The target is phosphoribosylglycinamide formyltransferase from Bacillota.

Target sequence: MSRVKIAVLISGSGSNLQALMDSIKLGEIDGDIKLVISNKKGVYGLERAETNNIKTYVIDRETYAEQKQRDNLLLDLLESNKIDLVVLAGYLAMVPENVINRYRNKIINIHPSLIPSFSGKGFYGGNVHRAAVERGVKITGATVHFVNEETDGGPIILQEIVKVDVKDTAEDVQKKVLEVEHKILPYAVKLFIERRLRVVDNKVEILQ

Starting minibinder: YFRYRYKPSPDMSEKEKRELEVLEDFMEVLAELDQLGSEARLMMSDAKSSKDKIKVIKIVMKWIDSIIKELDLMIKRLQ

Backbone model:
Amino acid sequence: MSRVKIAVLISGSGSNLQALMDSIKLGEIDGDIKLVISNKKGVYGLERAETNNIKTYVIDRETYAEQKQRDNLLLDLLESNKIDLVVLAGYLAMVPENVINRYRNKIINIHPSLIPSFSGKGFYGGNVHRAAVERGVKITGATVHFVNEETDGGPIILQEIVKVDVKDTAEDVQKKVLEVEHKILPYAVKLFIERRLRVVDNKVEILQ
Amino acid sequence: YFRYRYKPSPDMSEKEKRELEVLEDFMEVLAELDQLGSEARLMMSDAKSSKDKIKVIKIVMKWIDSIIKELDLMIKRLQ
Repeated sequence: MSRVKIAVLISGSGSNLQALMDSIKLGEIDGDIKLVISNKKGVYGLERAETNNIKTYVIDRETYAEQKQRDNLLLDLLESNKIDLVVLAGYLAMVPENVINRYRNKIINIHPSLIPSFSGKGFYGGNVHRAAVERGVKITGATVHFVNEETDGGPIILQEIVKVDVKDTAEDVQKKVLEVEHKILPYAVKLFIERRLRVVDNKVEILQ
Repeated sequence: YFRYRYKPSPDMSEKEKRELEVLEDFMEVLAELDQLGSEARLMMSDAKSSKDKIKVIKIVMKWIDSIIKELDLMIKRLQ
């Protein structure tokens, strides 16, 4: 049987990439990570991919000065490798319109909050958790969603809560949320591969 | 982080287009710096041995080298 072909996009250390690779090795997910693409040179996530014998590409501003060039190259890489699913795992750049159009409802992202809280413009990585702690929320979490034209605006696939203790620092919350991310992102990918995600009116139904 | 995909208009000079692109790139670097900090804290907190801690420091150094190159490119585009 032909496995679903996955491309993973990263901008950093790639801990969610590692979680996905581990789930595949354990036989929990029947997918094939064909390539890992970074928009930054020298990030640890590239080393993780290479250690696992996954082909890597870097589409960065130093090598490819023009945005249109980078957008076209990204789409070309995905299509030439016959990618079925794109997974954003700490990818900080916006997904270009040409890729969104070609891969509509086939791009999955993980965000370290319960969307719509602490999401959208200006919310990346650690500042999400700092904002949550500063606001004093009792519950935060992670959201897995399909990507569309709006930052963090696509149909939500999975959410999982994390309780916030009054004494938790942003780092404490980050650790708790990261554990949840490493569970729900691979699970959302599993559901996609099993054809159990149906999108209707910007909502996702998980089929049995 | 910043959805600041600007489409050039006929009214913008080449200088104005370039400056807008650099602003967008700079804002992405600021997001990258925040991500570097948060990820580095976690990697160091998980590092048990001196060897593991050295590895984390080297990872951060390599990432910073990449950021410096991006900033230098931005300076050149404004000159």

Every structure and binding outcome here is predicted by computation, and none is measured.

Provided K55->F/W63->V is present, the binder's hold on the target is predicted to tighten greatly. On binder helix 2, F55 still lies against target Y44 but lacks the lysine's hydrogen bond, while V63 keeps target V43 and releases G12. A smaller side chain may fit this loop better, though either mutation could be responsible. This variant becomes the reference, on which subsequent mutations are made.

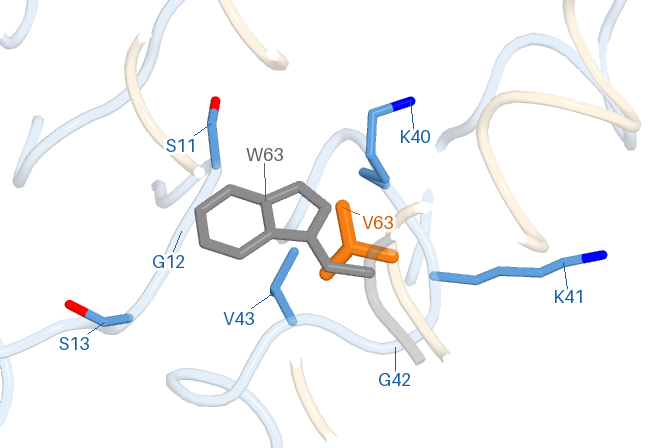
W63->V beside target S11–S13 and K40–V43, with the old side chain gray, the new one orange and target residues blue. The close-ups each come from a single predicted structure, whose polar contacts are dashed; the text goes by what most predictions agree on, which may be fewer bonds.

L23->Q/K76->R likely makes the binder neither tighter nor looser than the reference. Neither position, one on each helix, touches the target consistently before or after, which may explain the indifference. The pair is not kept.

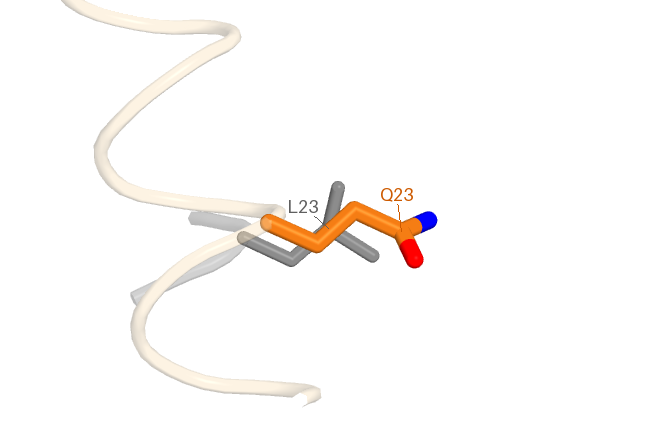
L23->Q, with no target residue near enough to draw.

A31->M/E39->H pushes predicted binding sharply downward. On helix 1, M31 adds target L92 to the alanine's contact with Y124. H39 still hydrogen-bonds to target S13 but gives up G12 and the negative charge. Crowding at 31 or loss of the carboxylate could be the cause, and the reference stands.

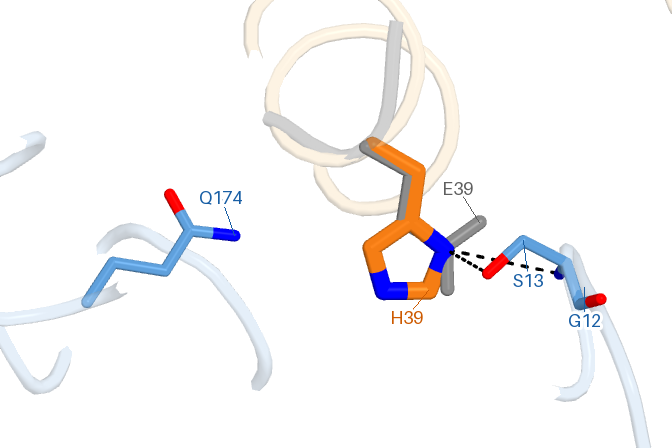
E39->H with target G12, S13 and Q174.

With Y4->W/R77->K, the interface is likely on a par with that of the reference. Both mutations conserve their chemistry: the aromatic loop residue still leans on target K121, and the basic helix 2 residue still hydrogen-bonds to the backbone of target A65. Neither is carried forward.

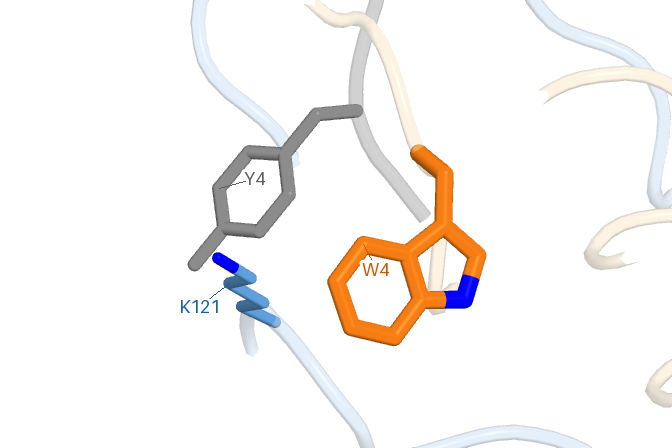
Y4->W with target K121.

If the binder takes on D46->W/I59->L, its engagement with the target will likely be preserved. W46 replaces a salt bridge to target K175 with packing, perhaps an even trade, and L59 meets target Y44 as isoleucine does. The reference is unchanged.

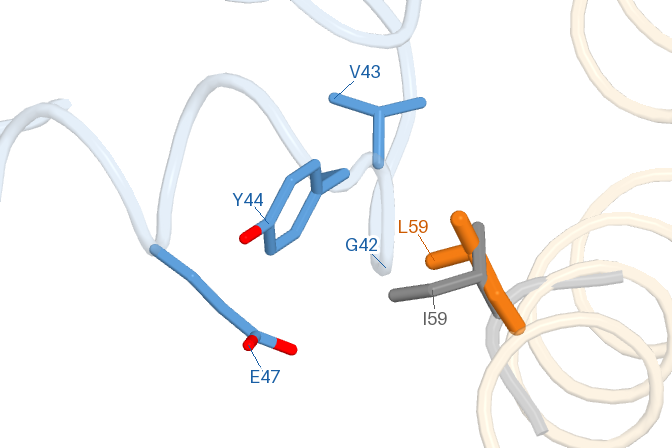
I59->L with target G42, V43, Y44 and E47.

Provided Y4->F/A31->L is present, the binder's grip is expected to stay about the same. F4 no longer rests steadily on target K121, and L31 retains target Y124. The pair is set aside, but tolerance of leucine at 31 points suspicion toward E39->H in the earlier round.

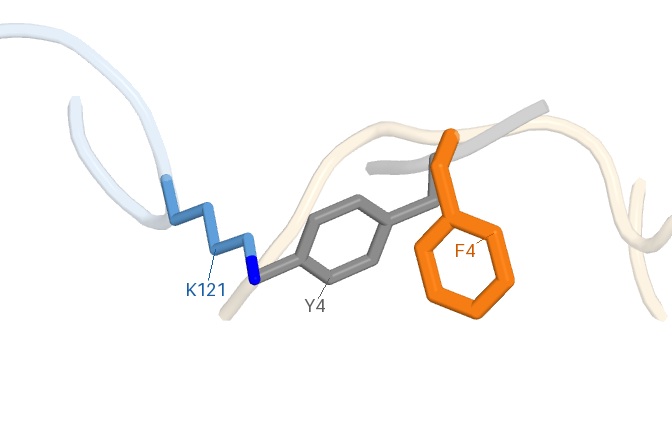
Y4->F with target K121.

Y1->Q/E39->L likely makes a looser binder than the reference. Q1 gains a backbone hydrogen bond to target F123, where tyrosine has no lasting partner. L39 touches target S13 but loses G12 and the hydrogen bonds to the serine's side chain and backbone. Glycine-serine loops often cradle anions, so a preference for glutamate would fit both replacements at 39. Both mutations are dropped.

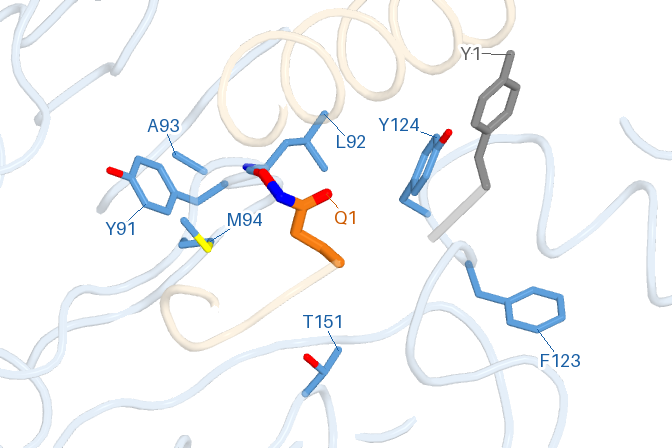
Y1->Q, with the old binder laid onto the new pose, near target Y91–M94, F123, Y124 and T151.

R3->G/S66->A pushes predicted binding upward. In the binder's loop, an arginine lying against target L92 gives way to a glycine that only grazes M94 and T151. A66 stays against target K41 without the serine's hydrogen bond. Elsewhere, binder E21, E24 and D25 gain hydrogen bonds to target Q67, while D25 loses its salt bridge to target R61. Smaller side chains may let the binder settle differently, although the local contacts do not explain the gain. This variant becomes the reference.

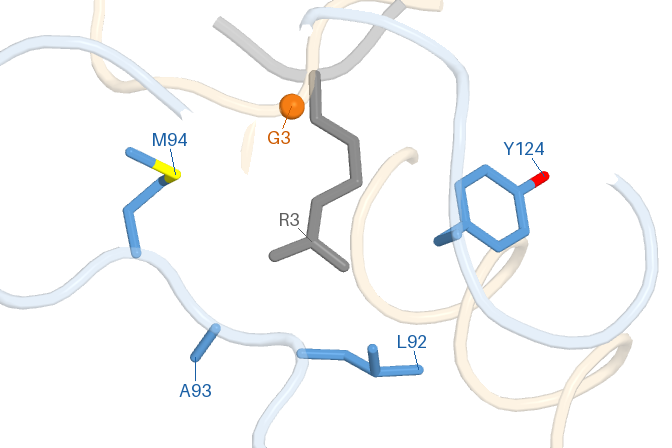
R3->G with target L92, A93, M94 and Y124.

With V63->Y/E70->M, the interface is likely far worse than that of the new reference. M70 still touches target R61 but forfeits salt bridges to K40 and R61 and a hydrogen bond to the R61 backbone. Y63 keeps target V43 and bonds to the S11 backbone. Lost charge pairing and renewed bulk at 63 are both plausible causes, and neither mutation is kept.

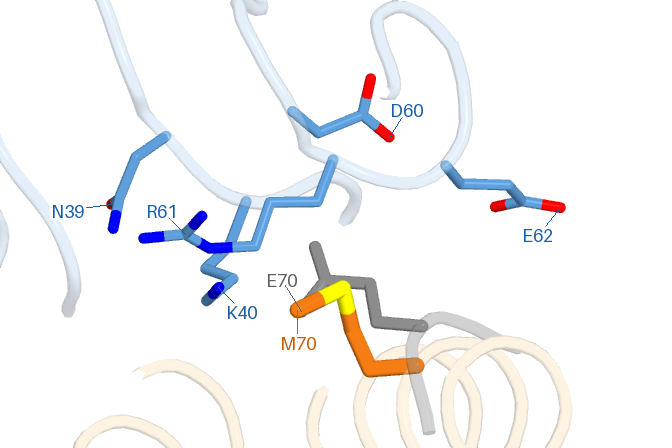
E70->M with target N39, K40, D60, R61 and E62.

If the binder takes on L30->M/I59->Y, its engagement will likely be preserved. Position 30 has no regular target partner in either form. Y59 keeps target Y44, adds a hydrogen bond to its backbone and reaches V43, but binder M43, V63 and A66 lose packing, which may cancel the benefit. The reference stands.

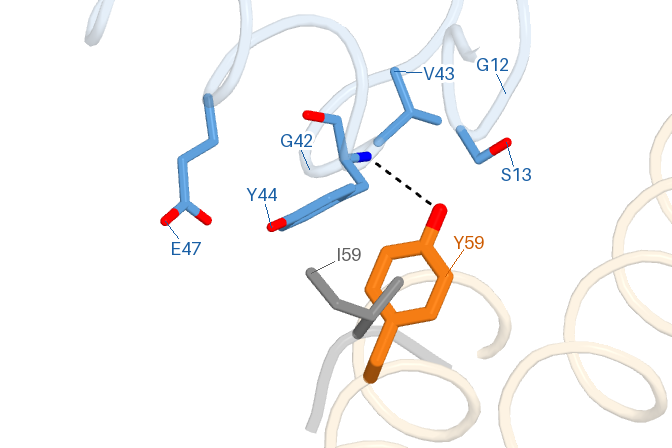
I59->Y with target G12, S13, G42–Y44 and E47.

Provided V29->L/F55->H is present, the predicted hold stays about level. L29 only brushes target R61, against which valine sits, while H55 keeps target Y44 and hydrogen-bonds to E47. The hydrogen bonds from helix 1 to target Q67 disappear, suggesting that they are not essential. This pair is also left behind.

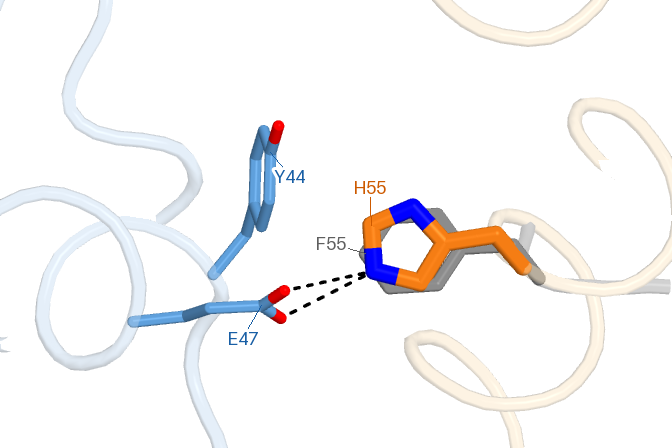
F55->H with target Y44 and E47.

D25->Y/E32->F likely makes the binder looser than the reference. Y25 remains against target R61 but loses the salt bridge to R70 and the hydrogen bond to Q67. F32 spreads its packing to target S11 and V43, yet sacrifices salt bridges to K40 and R61 and a hydrogen bond to N39. Aromatic surface seems a poor substitute for charge on this basic patch, and the pair is discarded.

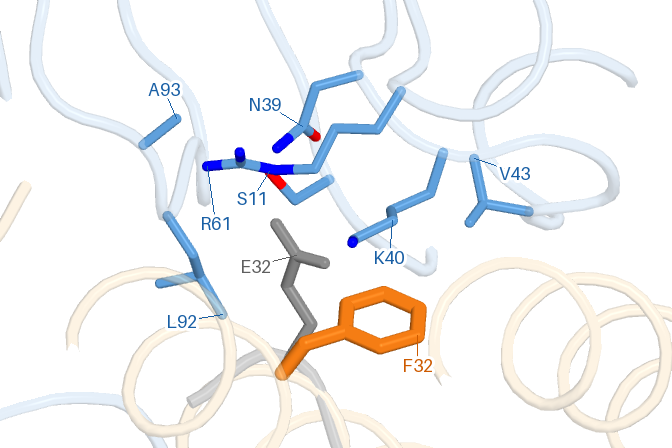
E32->F with target S11, N39, K40, V43, R61, L92 and A93.

E21->H/D25->T pushes modelled binding downward. H21 only skims target Q67 and R70, whereas glutamate lies against Q67 and bonds to it through its own backbone. T25 keeps target R61 but neither polar link to Q67 or R70. Removing two acids near arginines may weaken the attraction, and neither mutation is retained.

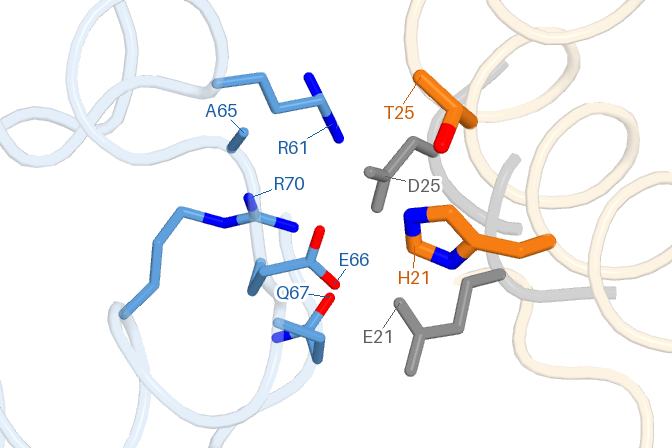
D25->T and E21->H with target R61, A65, E66, Q67 and R70.

With Y1->A/D25->P, the interface is likely worse than that of the reference. A1 exchanges packing against target G122 for a backbone hydrogen bond to target D152. P25 touches target R61 but lacks the aspartate's links to Q67 and R70, and proline may also distort helix 1. All three replacements of D25 remove its charge and accompany a decline, though none is tested alone. The reference remains.

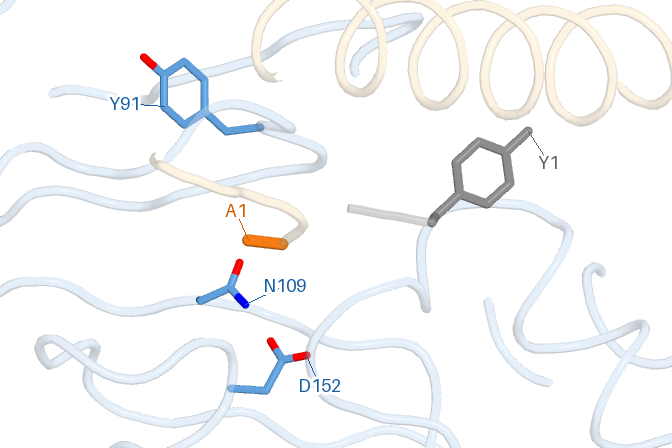
Y1->A, with the old binder laid onto the new pose, near target Y91, N109 and D152.

If the binder takes on A31->T/M74->D, its engagement will likely be impaired. T31 touches target L92 as well as Y124, and D74 turns a glancing contact with target R61 into a salt bridge. These gains do not explain the decline, though both new residues favor helices less than those they replace. The pair is not adopted.

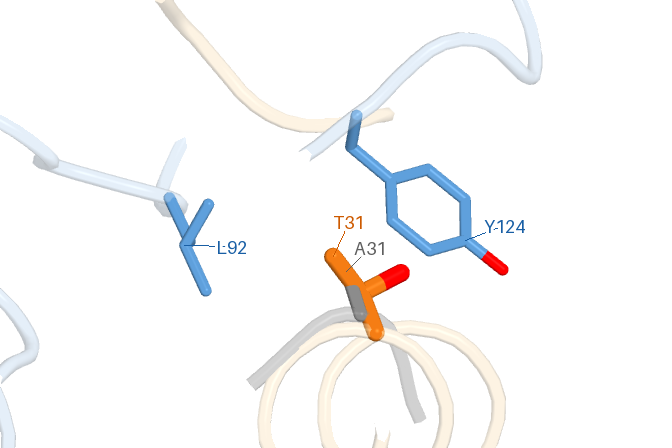
A31->T with target L92 and Y124.

Provided E28->D/E32->D is present, the binder's hold is predicted to loosen. D28 still pairs with target R61 but loses A93 and the M94 backbone. D32 still pairs with target K40 but loses N39, R61 and L92. Charge is conserved, so reach probably matters at one or both positions, and the glutamates stay.

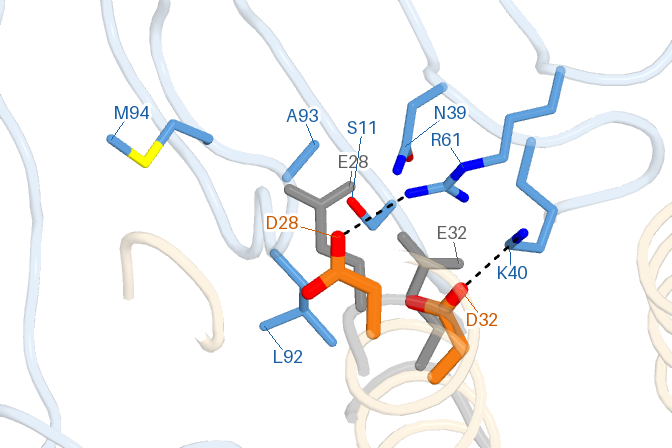
E32->D and E28->D with target S11, N39, K40, R61 and L92–M94.

The best design overall carries R3->G/K55->F/W63->V/S66->A. It is predicted to bind far better than the start, and its interface is modelled with confidence.

Final sequence: YFGYRYKPSPDMSEKEKRELEVLEDFMEVLAELDQLGSEARLMMSDAKSSKDKIFVIKIVMKVIDAIIKELDLMIKRLQ

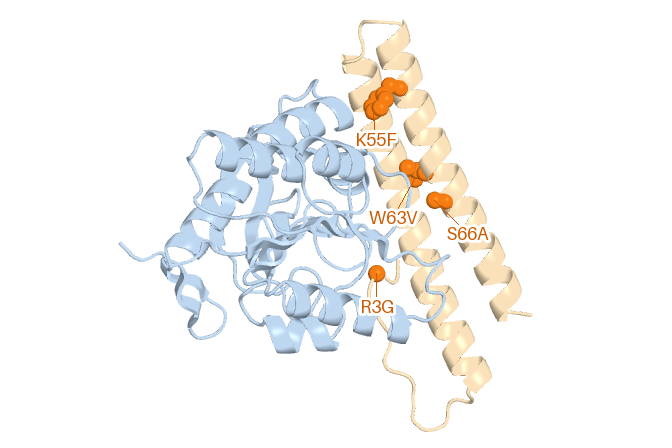
The final complex, with the target pale blue, the binder pale orange and side chains that differ from the start as orange spheres.

The predictions favor a binder that presents acids to the target's basic patch of K40, R61 and R70: aspartate at 25 and the longer glutamate at 28, 32 and 70. They also favor glutamate at 39, against target G12 and S13. Binder D34 and Q35 add hydrogen bonds to the target's backbone, though neither is varied.

Along target K41–Y44, the favored helix 2 has alanine at 66, valine at 63, a ring such as phenylalanine or histidine at 55, and isoleucine, leucine or tyrosine at 59. Glycine at loop position 3 accompanies A66, and alanine or leucine at 31 suits target Y124. The predictions argue against removing or shortening the key acids, placing large aromatics at 63, or combining threonine at 31 with aspartate at 74. Because every round pairs two mutations, each single-position preference remains an inference.